Substitutions in an antibody Fv modelled against PqqD

The target was coenzyme PQQ synthesis protein D (PqqD) from Anaeroplasma, possibly a single domain of it: MPLKDNFIFKEVQEEYMIVPLFNGNVNMSKVFNLNETGAFIIKKLKEKDDIEYVVDEMFKEYDADKELLRSDIKAFIEELKKRGFYE

The starting Fv, numbered sequentially along each chain (H: heavy, L: light, with target residues unprefixed): VH: QVQLQESGPGLVKPSQTLSLSCTVSGGSIIRLPLLWSWIRQYPGKGLEWIGYIYIGGRTNYNPSLKSRITISQHTSENQFSLKLNSVTVADTAVYYCARVDTSGFPNSGFDIWGQGTMVTVSS VL: QSVLTQPPSASGSPGQSVTISCTGTSSDIGQFSFVSWYQHHPGKAPKLIISENTKRPSGVPDRFSGSKSGNTASLTVSGLQAEDEAEYYCSSAAGSRGYVFGGGTKLTVL

Backbone model:
């Protein structure tokens, strides 16, 4: 499963964040804030780990070119990989 | 090479609405990780974040200014705009538009800035 | 007033190192906050020189370095050169409050 379980996704009053886990412990965290669109991608990847599913769901929400959305979603996933949250 | 250019009047009278536009060239404003921001610099003082707009027309505003701010995107012109209502002399500043490229992580900084436009509020 | 506190001025001789501090409350600069730094020469646009506390964007010389400890972030400029004379601003992402800035530090190269 490419999206890893070494973090907690938290949503509190329209604040979105990734709270990293290290040996099951959150107190060592580098918390990563997310905007609403990054949060949307995480939620959809958790539902179905399929980039085209995420693209289709994002396209329903935004008036944007689908190929641009795909490119931006792939870039976000690459950033998740860089930070160790995606395989 | 993405570039940002502010435009708008240099002089605004007290109690009027300040209106500025930011034209974006070299890239689309409709991109997932991009936050399109307004920032101002008081004469001889520091910077103040006004707010940003991102995909879907969604905004986040500085709480101290929120009741007076409207930021809008104008996708056909590849522009976004600032309206600041009920201005006073205290709103005299250089106004910058700027971009944050977050890739969904708003911890990043403002990586591209316009040249700035001076706005004076005076009778 | 600026939300983050910076010294109003700093100075050093060519070739030396200078460190500029940036202090906030725990809600503005804390364990989970990320600080950025900007170089601003008069009449030009600000330039991002440090992001995410320590990262240099492409094209920024490695003599610029950033760090964060507790509620204080620091920018160190080593090997000072004349062109480093500028104003330097720190900024932090403050969650739903957006972004906060320091008051700026005028760096003079003697």
């Amino acid at each position: 499963m490419p999206l890893k379980d070494n973090f907690i996704f938290k949503e509190v009053q329209e604040e979105y964040m990734i709270v990293p886990l290290f040996n099951g412990n959150v107190n060592m965290s580098k918390v990563f804030n997310l905007n609403e669109t990054g949060a949307f991608i995480i939620k959809k990847l958790k539902e179905k780990d399929d980039i085209e599913y995420v693209v289709d769901e994002m396209f329903k929400e935004y008036d944007a070119d689908k190929e641009l959305l795909r490119s931006d979603i792939k870039a976000f996933i690459e950033e998740l990989k860089k930070r160790g949250f995606y395989e | 090479q993405v570039q940002l250019q502010e435009s708008g009047p240099g002089l605004v009278k007290p109690s009027q609405t300040l209106s500025l536009s930011c034209t974006v060239s070299g890239g689309s404003i409709i991109r997932l990780p991009l936050l399109w921001s307004w920032i101002r610099q008081y004469p001889g003082k520091g910077l103040e974040w006004i707010g940003y707009i991102y995909i879907g027309g969604r905004t986040n505003y500085n709480p101290s200014l929120k009741s007076r701010i409207t930021i809008s995107q104008h996708t056909s012109e590849n522009q976004f705009s600032l309206k600041l209502n009920s201005v006073t002399v205290a709103d005299t500043a250089v106004y910058y538009c700027a971009r944050v490229d977050t890739s969904g992580f708003p911890n990043s900084g403002f990586d591209i800035w316009g040249q700035g436009t001076m706005v004076t509020v005076s009778s | 007033q600026s939300v983050l506190t910076q010294p109003p001025s700093a100075s050093g001789s060519p070739g030396q190192s200078v460190t500029i501090s940036c202090t906030g409350t725990s809600s503005d600069i804390g364990q989970f906050s990320f600080v950025s730094w900007y170089q601003h020469h008069p009449g030009k646009a600000p330039k991002l020189i440090i992001s995410e506390n320590t990262k240099r964007p492409s094209g920024v010389p490695d003599r610029f370095s950033g760090s964060k400890s507790g509620n204080t972030a620091s920018l160190t400029v080593s090997g000072l050169q004349a062109e480093d004379e500028a104003e330097y601003y720190c900024s932090s992402a403050a969650g739903s409050r957006g972004y906060v800035f320091g008051g700026g530090t005028k760096l003079t190269v003697l």

Every structure and binding effect described here was computed, not measured.

1. The first candidate combined H:Ile30Val/L:Gly95Asp. In the starting design, the first incumbent, H:Ile30 of CDR-H1 rested on Ala64, and L:Gly95 of CDR-L3 grazed Glu15. The pair was predicted to leave binding about the same and was not kept. Valine still reached Ala64, while the aspartate only brushed Asn33. H:Tyr54 lost its packing on Glu36 and H:Thr102 its hydrogen bond to Asn35, at no evident cost.

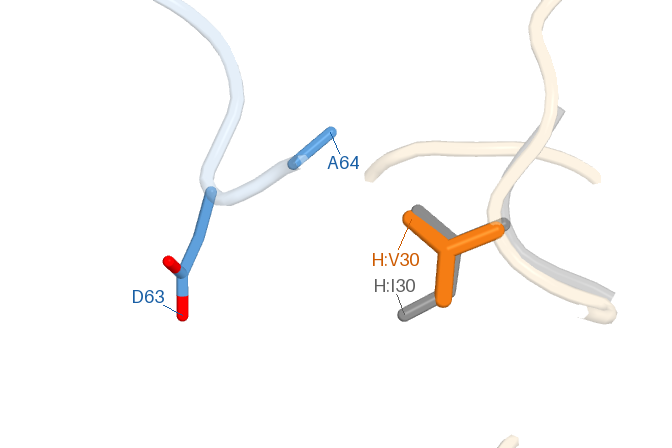
H:Ile30Val near Asp63 and Ala64, with the old side chain gray, the new one orange and target residues blue. Each close-up shows one of several predicted models, with close polar atoms joined by dashes; the text follows the consensus of the predictions, so the two can differ.

2. L:Phe32Tyr added a hydroxyl to a CDR-L1 ring that lay against Ser29 and Val31. The calculation was essentially indifferent, and the incumbent stayed. Tyrosine packed on Met28 and Val31 and hydrogen-bonded to the Met28 backbone. Such a bond may only repay the cost of taking its partners out of water.

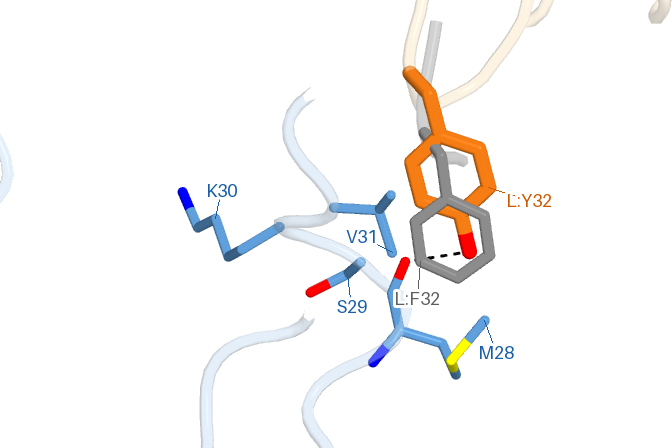
L:Phe32Tyr beside Met28, Ser29, Lys30 and Val31.

3. H:Thr102Asn/L:Phe32Met replaced the same ring, along with a CDR-H3 threonine that hydrogen-bonded to Asn35. The combination was computed to be roughly neutral and was dropped. Asparagine scarcely reached Asn35, and methionine kept only the Val31 contact. H:Phe105 also left Glu79, and L:Ser96 lost a backbone hydrogen bond to Glu15. Apparently neither the threonine's bond nor the ring was essential.

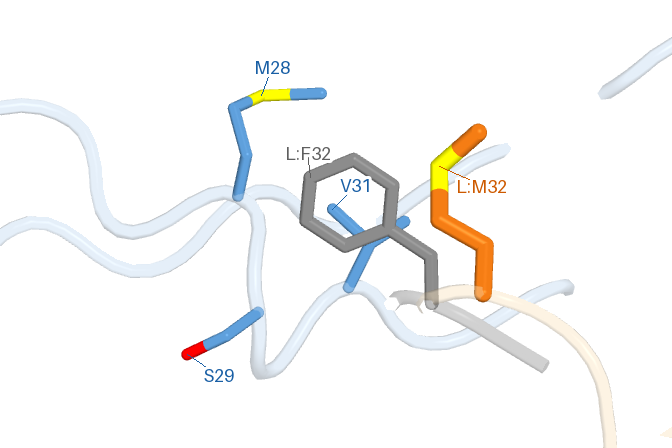
L:Phe32Met with Met28, Ser29 and Val31.

4. Next came H:Arg31Ser/H:Pro106Gly. The arginine, in CDR-H1, packed on Leu68 and Asp72 and formed a salt bridge with the latter; the proline, in CDR-H3, sat against Asn33 and Leu34. These substitutions were predicted to weaken binding and were discarded. No reliable complex emerged. Losing the charge pair could have been responsible, as could loosening the loop with glycine.

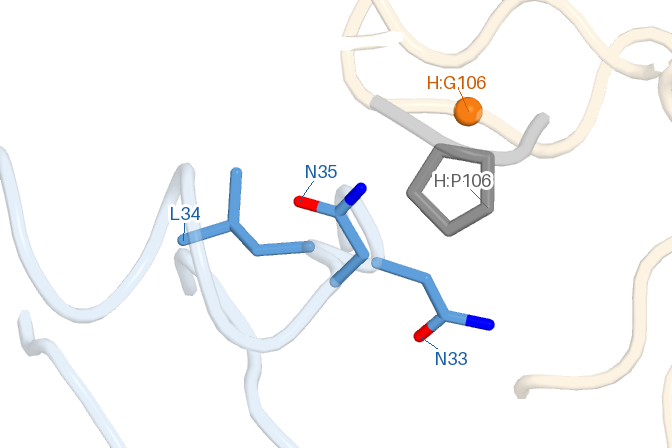
H:Pro106Gly next to Asn33, Leu34 and Asn35.

5. H:Arg31Phe/L:Phe32Met changed the salt-bridge partner of Asp72 and the ring over Ser29 and Val31. The calculation strongly disfavored this candidate, and the incumbent held. Its placement was too uncertain to read contacts from. The methionine had been tolerated in candidate 3, so suspicion fell on H:Arg31Phe, since a ring cannot balance a carboxylate's charge, although that substitution was never tested alone.

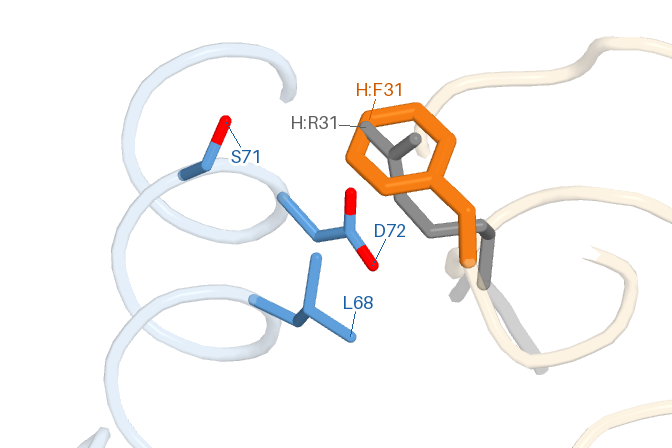
H:Arg31Phe near Leu68, Ser71 and Asp72.

6. H:Pro106Glu put an acid in place of the proline lying on Asn33 and Leu34. Predicted binding hardly moved, and the substitution was not adopted. Glutamate packed on Leu34 and Asn35 and made a backbone-to-backbone hydrogen bond with Asn33, but its charge came close to Glu15. Elsewhere, L:Gln31 bonded to the Met28 backbone and H:Phe105 lost Glu79. Gains and losses may have cancelled.

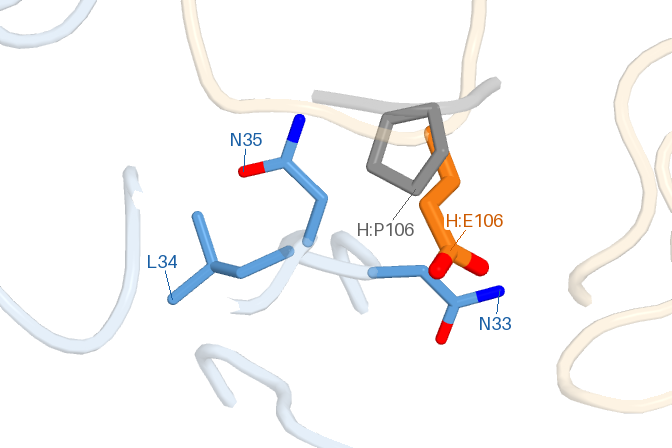
H:Pro106Glu alongside Asn33, Leu34 and Asn35.

7. In CDR-H2, H:Ile55Leu/H:Gly56Arg altered an isoleucine that packed on Tyr62 and a glycine that just skimmed it. The pair was computed to be unfavorable and was set aside. The Fv found no well-defined position on the target. Arginine may have crowded a turn suited to glycine, or leucine may have fitted Tyr62 less well.

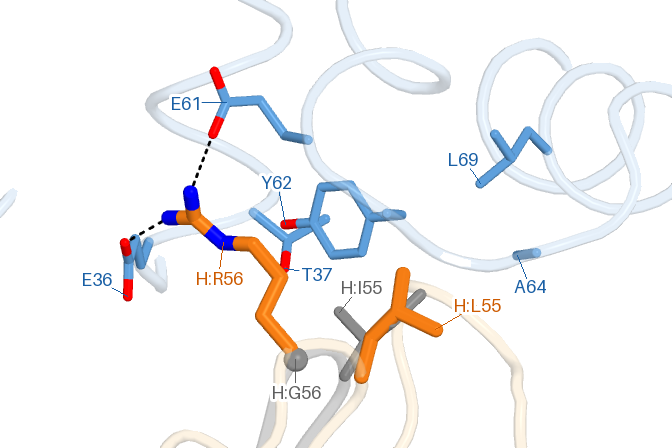
H:Ile55Leu/H:Gly56Arg with Glu36, Thr37, Glu61, Tyr62, Ala64 and Leu69.

8. H:Pro33Phe/H:Gly104Glu enlarged a residue in each of CDR-H1 and CDR-H3. The proline touched Asp72, while the glycine made only glancing contact with Leu34, Asn35, Gly38 and Phe76. This candidate was predicted to strengthen binding greatly and became the incumbent. Phenylalanine packed on Gly38, Ile41, Asp72 and Phe76, and H:Arg31 gave up its packing on Asp72. Glutamate lay against Glu79, despite their like charges. Covering the largely nonpolar surface between the target's helices was the likelier benefit, but the two substitutions were not separated.

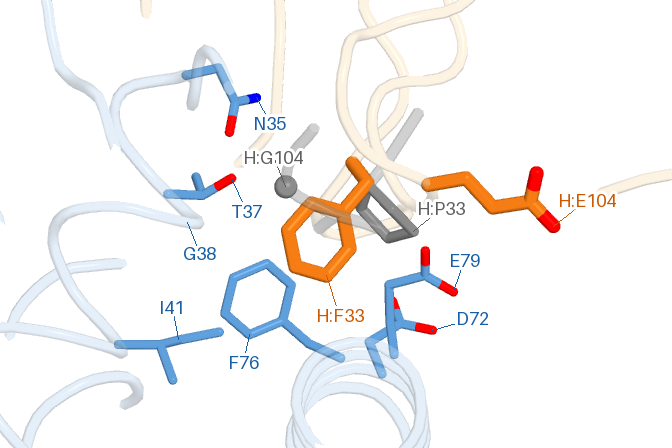
H:Pro33Phe/H:Gly104Glu among Asn35, Thr37, Gly38, Ile41, Asp72, Phe76 and Glu79.

9. L:Phe34Tyr modified a CDR-L1 ring that packed on Asn33. It was computed to make little difference, so phenylalanine remained. Tyrosine exchanged that packing for a hydrogen bond to the Val31 backbone, seemingly an even trade.

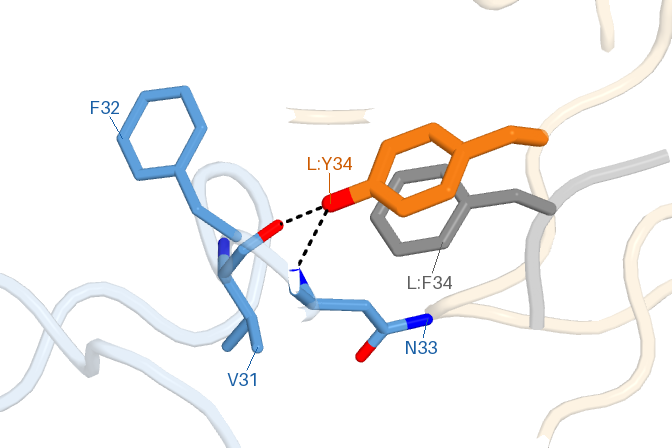
L:Phe34Tyr near the target's Val31, Phe32 and Asn33.

10. H:Phe105Leu/H:Pro106Glu changed neighbors in CDR-H3. H:Phe105 packed on Ile18, Phe32, Leu34, Phe76, Glu79, Leu80 and Arg83, with a backbone hydrogen bond to Arg83; H:Pro106 by now only brushed Phe32 and Asn33. The calculation favored the pair, making it the new incumbent. Leucine held the same hydrophobic patch, apart from Ile18 and Leu34, and H:Glu106 formed a salt bridge with Arg83. H:Glu104 no longer sat close to the charge of Glu79 and gained a backbone hydrogen bond to Arg83, while H:Leu32 gained one to Asn35. Better charge pairing may have helped, but H:Pro106Glu had been neutral in candidate 6, so any benefit from it probably depended on the surrounding substitutions.

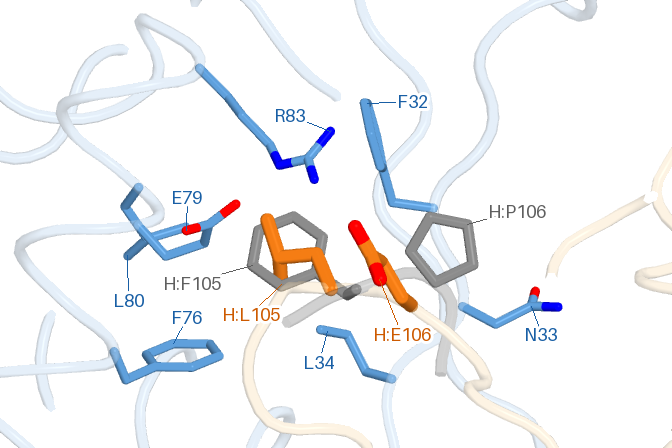
H:Phe105Leu/H:Pro106Glu with the target's Phe32, Asn33, Leu34, Phe76, Glu79, Leu80 and Arg83.

11. H:Ser28Thr/H:Leu32Arg returned to CDR-H1. The serine had no consistent target contact, whereas the leucine packed on Thr37, Met58, Leu69 and Asp72 and made backbone hydrogen bonds to Asn35, Thr37 and Asp72. The candidate was predicted to impair binding severely and went no further. No dependable binding geometry was obtained. Forcing a long, charged side chain into a mostly hydrophobic site was the more plausible cause, though the threonine could not be cleared.

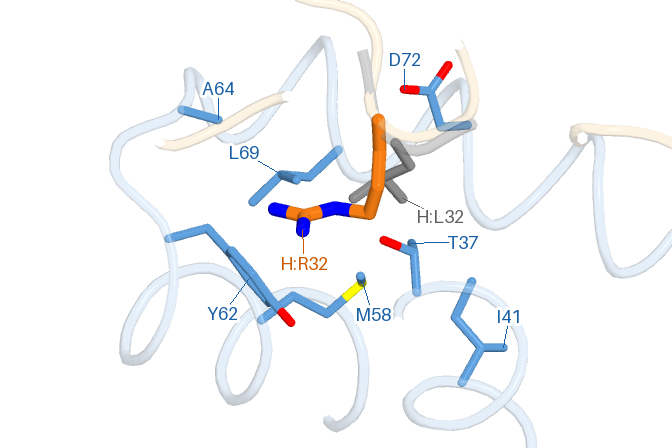
H:Leu32Arg amid Thr37, Ile41, Met58, Tyr62, Ala64, Leu69 and Asp72.

12. H:Tyr54Ile/H:Ile55Phe shifted the CDR-H2 aromatic along by one position. H:Tyr54 hydrogen-bonded to Glu36 and packed on it and Thr37; H:Ile55 lay on Tyr62 and Ala64. The result was computed to be highly unfavorable, leaving the incumbent in place. The new isoleucine touched Glu36 without bonding to it, and the phenylalanine met Ala64 and Leu69 but not Tyr62. H:Phe33 picked up Gly38. Losing the hydroxyl's bond and the Tyr62 packing could both have mattered.

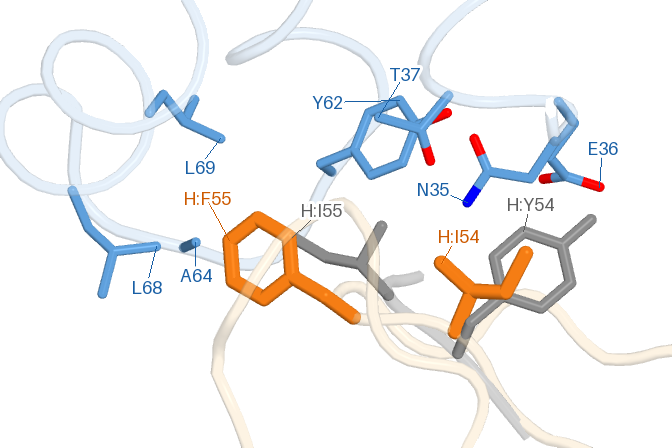
H:Tyr54Ile/H:Ile55Phe facing Asn35, Glu36, Thr37, Tyr62, Ala64, Leu68 and Leu69.

13. H:Tyr54Leu/H:Arg58Leu replaced both CDR-H2 partners of Glu36. The tyrosine hydrogen-bonded to it, while the arginine formed salt bridges with Glu36 and Glu61, packed on Glu61 and Tyr62, and hydrogen-bonded to Tyr62. Binding was predicted to weaken, and neither leucine was retained. H:Leu54 packed on Asn35 and Thr37, and H:Leu58 on Glu36. H:Phe33 and H:Glu106 gained some packing, but H:Leu32 lost its bond to Asn35. Leaving acidic residues without polar partners probably explained the decline.

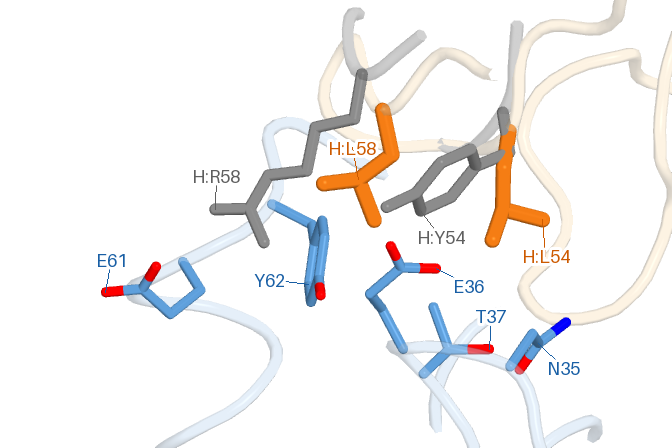
H:Tyr54Leu/H:Arg58Leu opposite Asn35, Glu36, Thr37, Glu61 and Tyr62.

14. L:Phe34Tyr was tried on the updated incumbent, where the phenylalanine had no persistent target contact. The calculation showed no real preference, and the incumbent was unchanged. Tyrosine merely skimmed Val31, Phe32 and Asn33, while H:Phe33 gained contact with Gly38. This light-chain position appeared to contribute little with either ring.

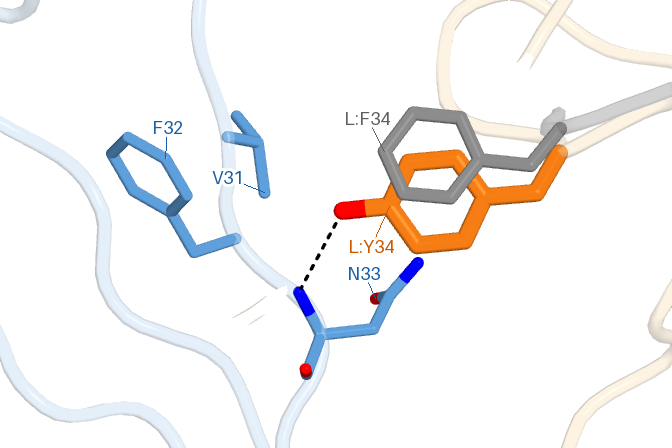
L:Phe34Tyr beside the target's Val31, Phe32 and Asn33.

15. H:Gly56Phe placed a ring where the CDR-H2 glycine lightly touched Tyr62. It was strongly disfavored by the calculation and was rejected. The ring did pack on Tyr62, and H:Phe33 gained Thr37 and Gly38. However, H:Phe33 lost Asp72, H:Tyr54 lost Thr37, and H:Leu32 lost its backbone bond to Asn35. Bulk here seemed to unsettle neighboring contacts, which would also fit candidate 7.

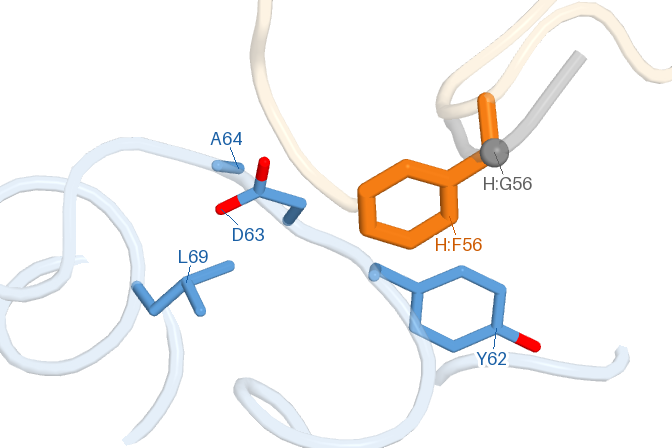
H:Gly56Phe close to Tyr62, Asp63, Ala64 and Leu69.

16. H:Thr102His replaced a CDR-H3 threonine that by now scarcely contacted Asn35. This single substitution was predicted to improve binding markedly and was carried forward. Histidine packed on Asn35, while H:Leu105 gained packing on Leu34 and a backbone-to-backbone hydrogen bond with Asn33. H:Glu104 again approached the like charge of Glu79. The imidazole may have filled space that threonine, and the asparagine of candidate 3, left open, seating the loop against the target's strand.

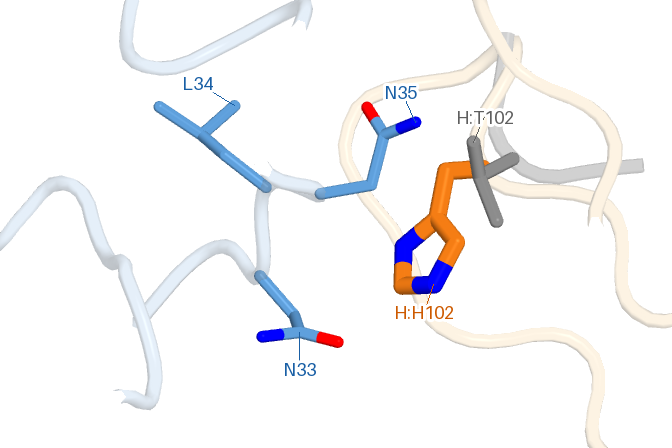
H:Thr102His next to Asn33, Leu34 and Asn35.

The best design overall was candidate 16, carrying H:Pro33Phe/H:Thr102His/H:Gly104Glu/H:Phe105Leu/H:Pro106Glu. It had a confidently modelled interface and was predicted to bind far more strongly than the starting Fv: VH: QVQLQESGPGLVKPSQTLSLSCTVSGGSIIRLFLLWSWIRQYPGKGLEWIGYIYIGGRTNYNPSLKSRITISQHTSENQFSLKLNSVTVADTAVYYCARVDHSELENSGFDIWGQGTMVTVSS VL: QSVLTQPPSASGSPGQSVTISCTGTSSDIGQFSFVSWYQHHPGKAPKLIISENTKRPSGVPDRFSGSKSGNTASLTVSGLQAEDEAEYYCSSAAGSRGYVFGGGTKLTVL

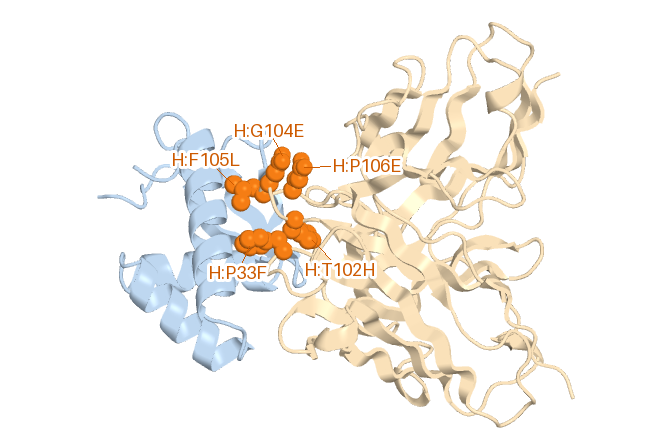
The final complex, with the target pale blue, the binder pale orange and the side chains that differ from the start as orange spheres.

The predictions favored an interface carried by the heavy chain. In CDR-H1, they favored leucine at H:32 against Met58 and Leu69, an aromatic at H:33 against Ile41 and Phe76, and arginine at H:31 to pair with Asp72. In CDR-H2, the acidic Glu36 and Glu61 were best served by the hydroxyl of H:Tyr54 and the charge of H:Arg58, with H:Ile55 on Tyr62 and glycine at H:56.

In CDR-H3, the calculation preferred histidine at H:102 against Asn35 and a hydrophobic side chain at H:105, where leucine sufficed. Glutamates at H:104 and H:106 arrived only in paired substitutions, so their own value remained uncertain; in the final model H:Glu106 bonded to Asn33 through its backbone and no longer bridged to Arg83.

Candidates were disfavored when they put a charge at H:32, added bulk at H:56, or removed the polar partners of Asp72 and Glu36, though only the H:56 effect was shown by a single substitution. Extra hydrogen bonds from L:32 or L:34 brought no predicted gain.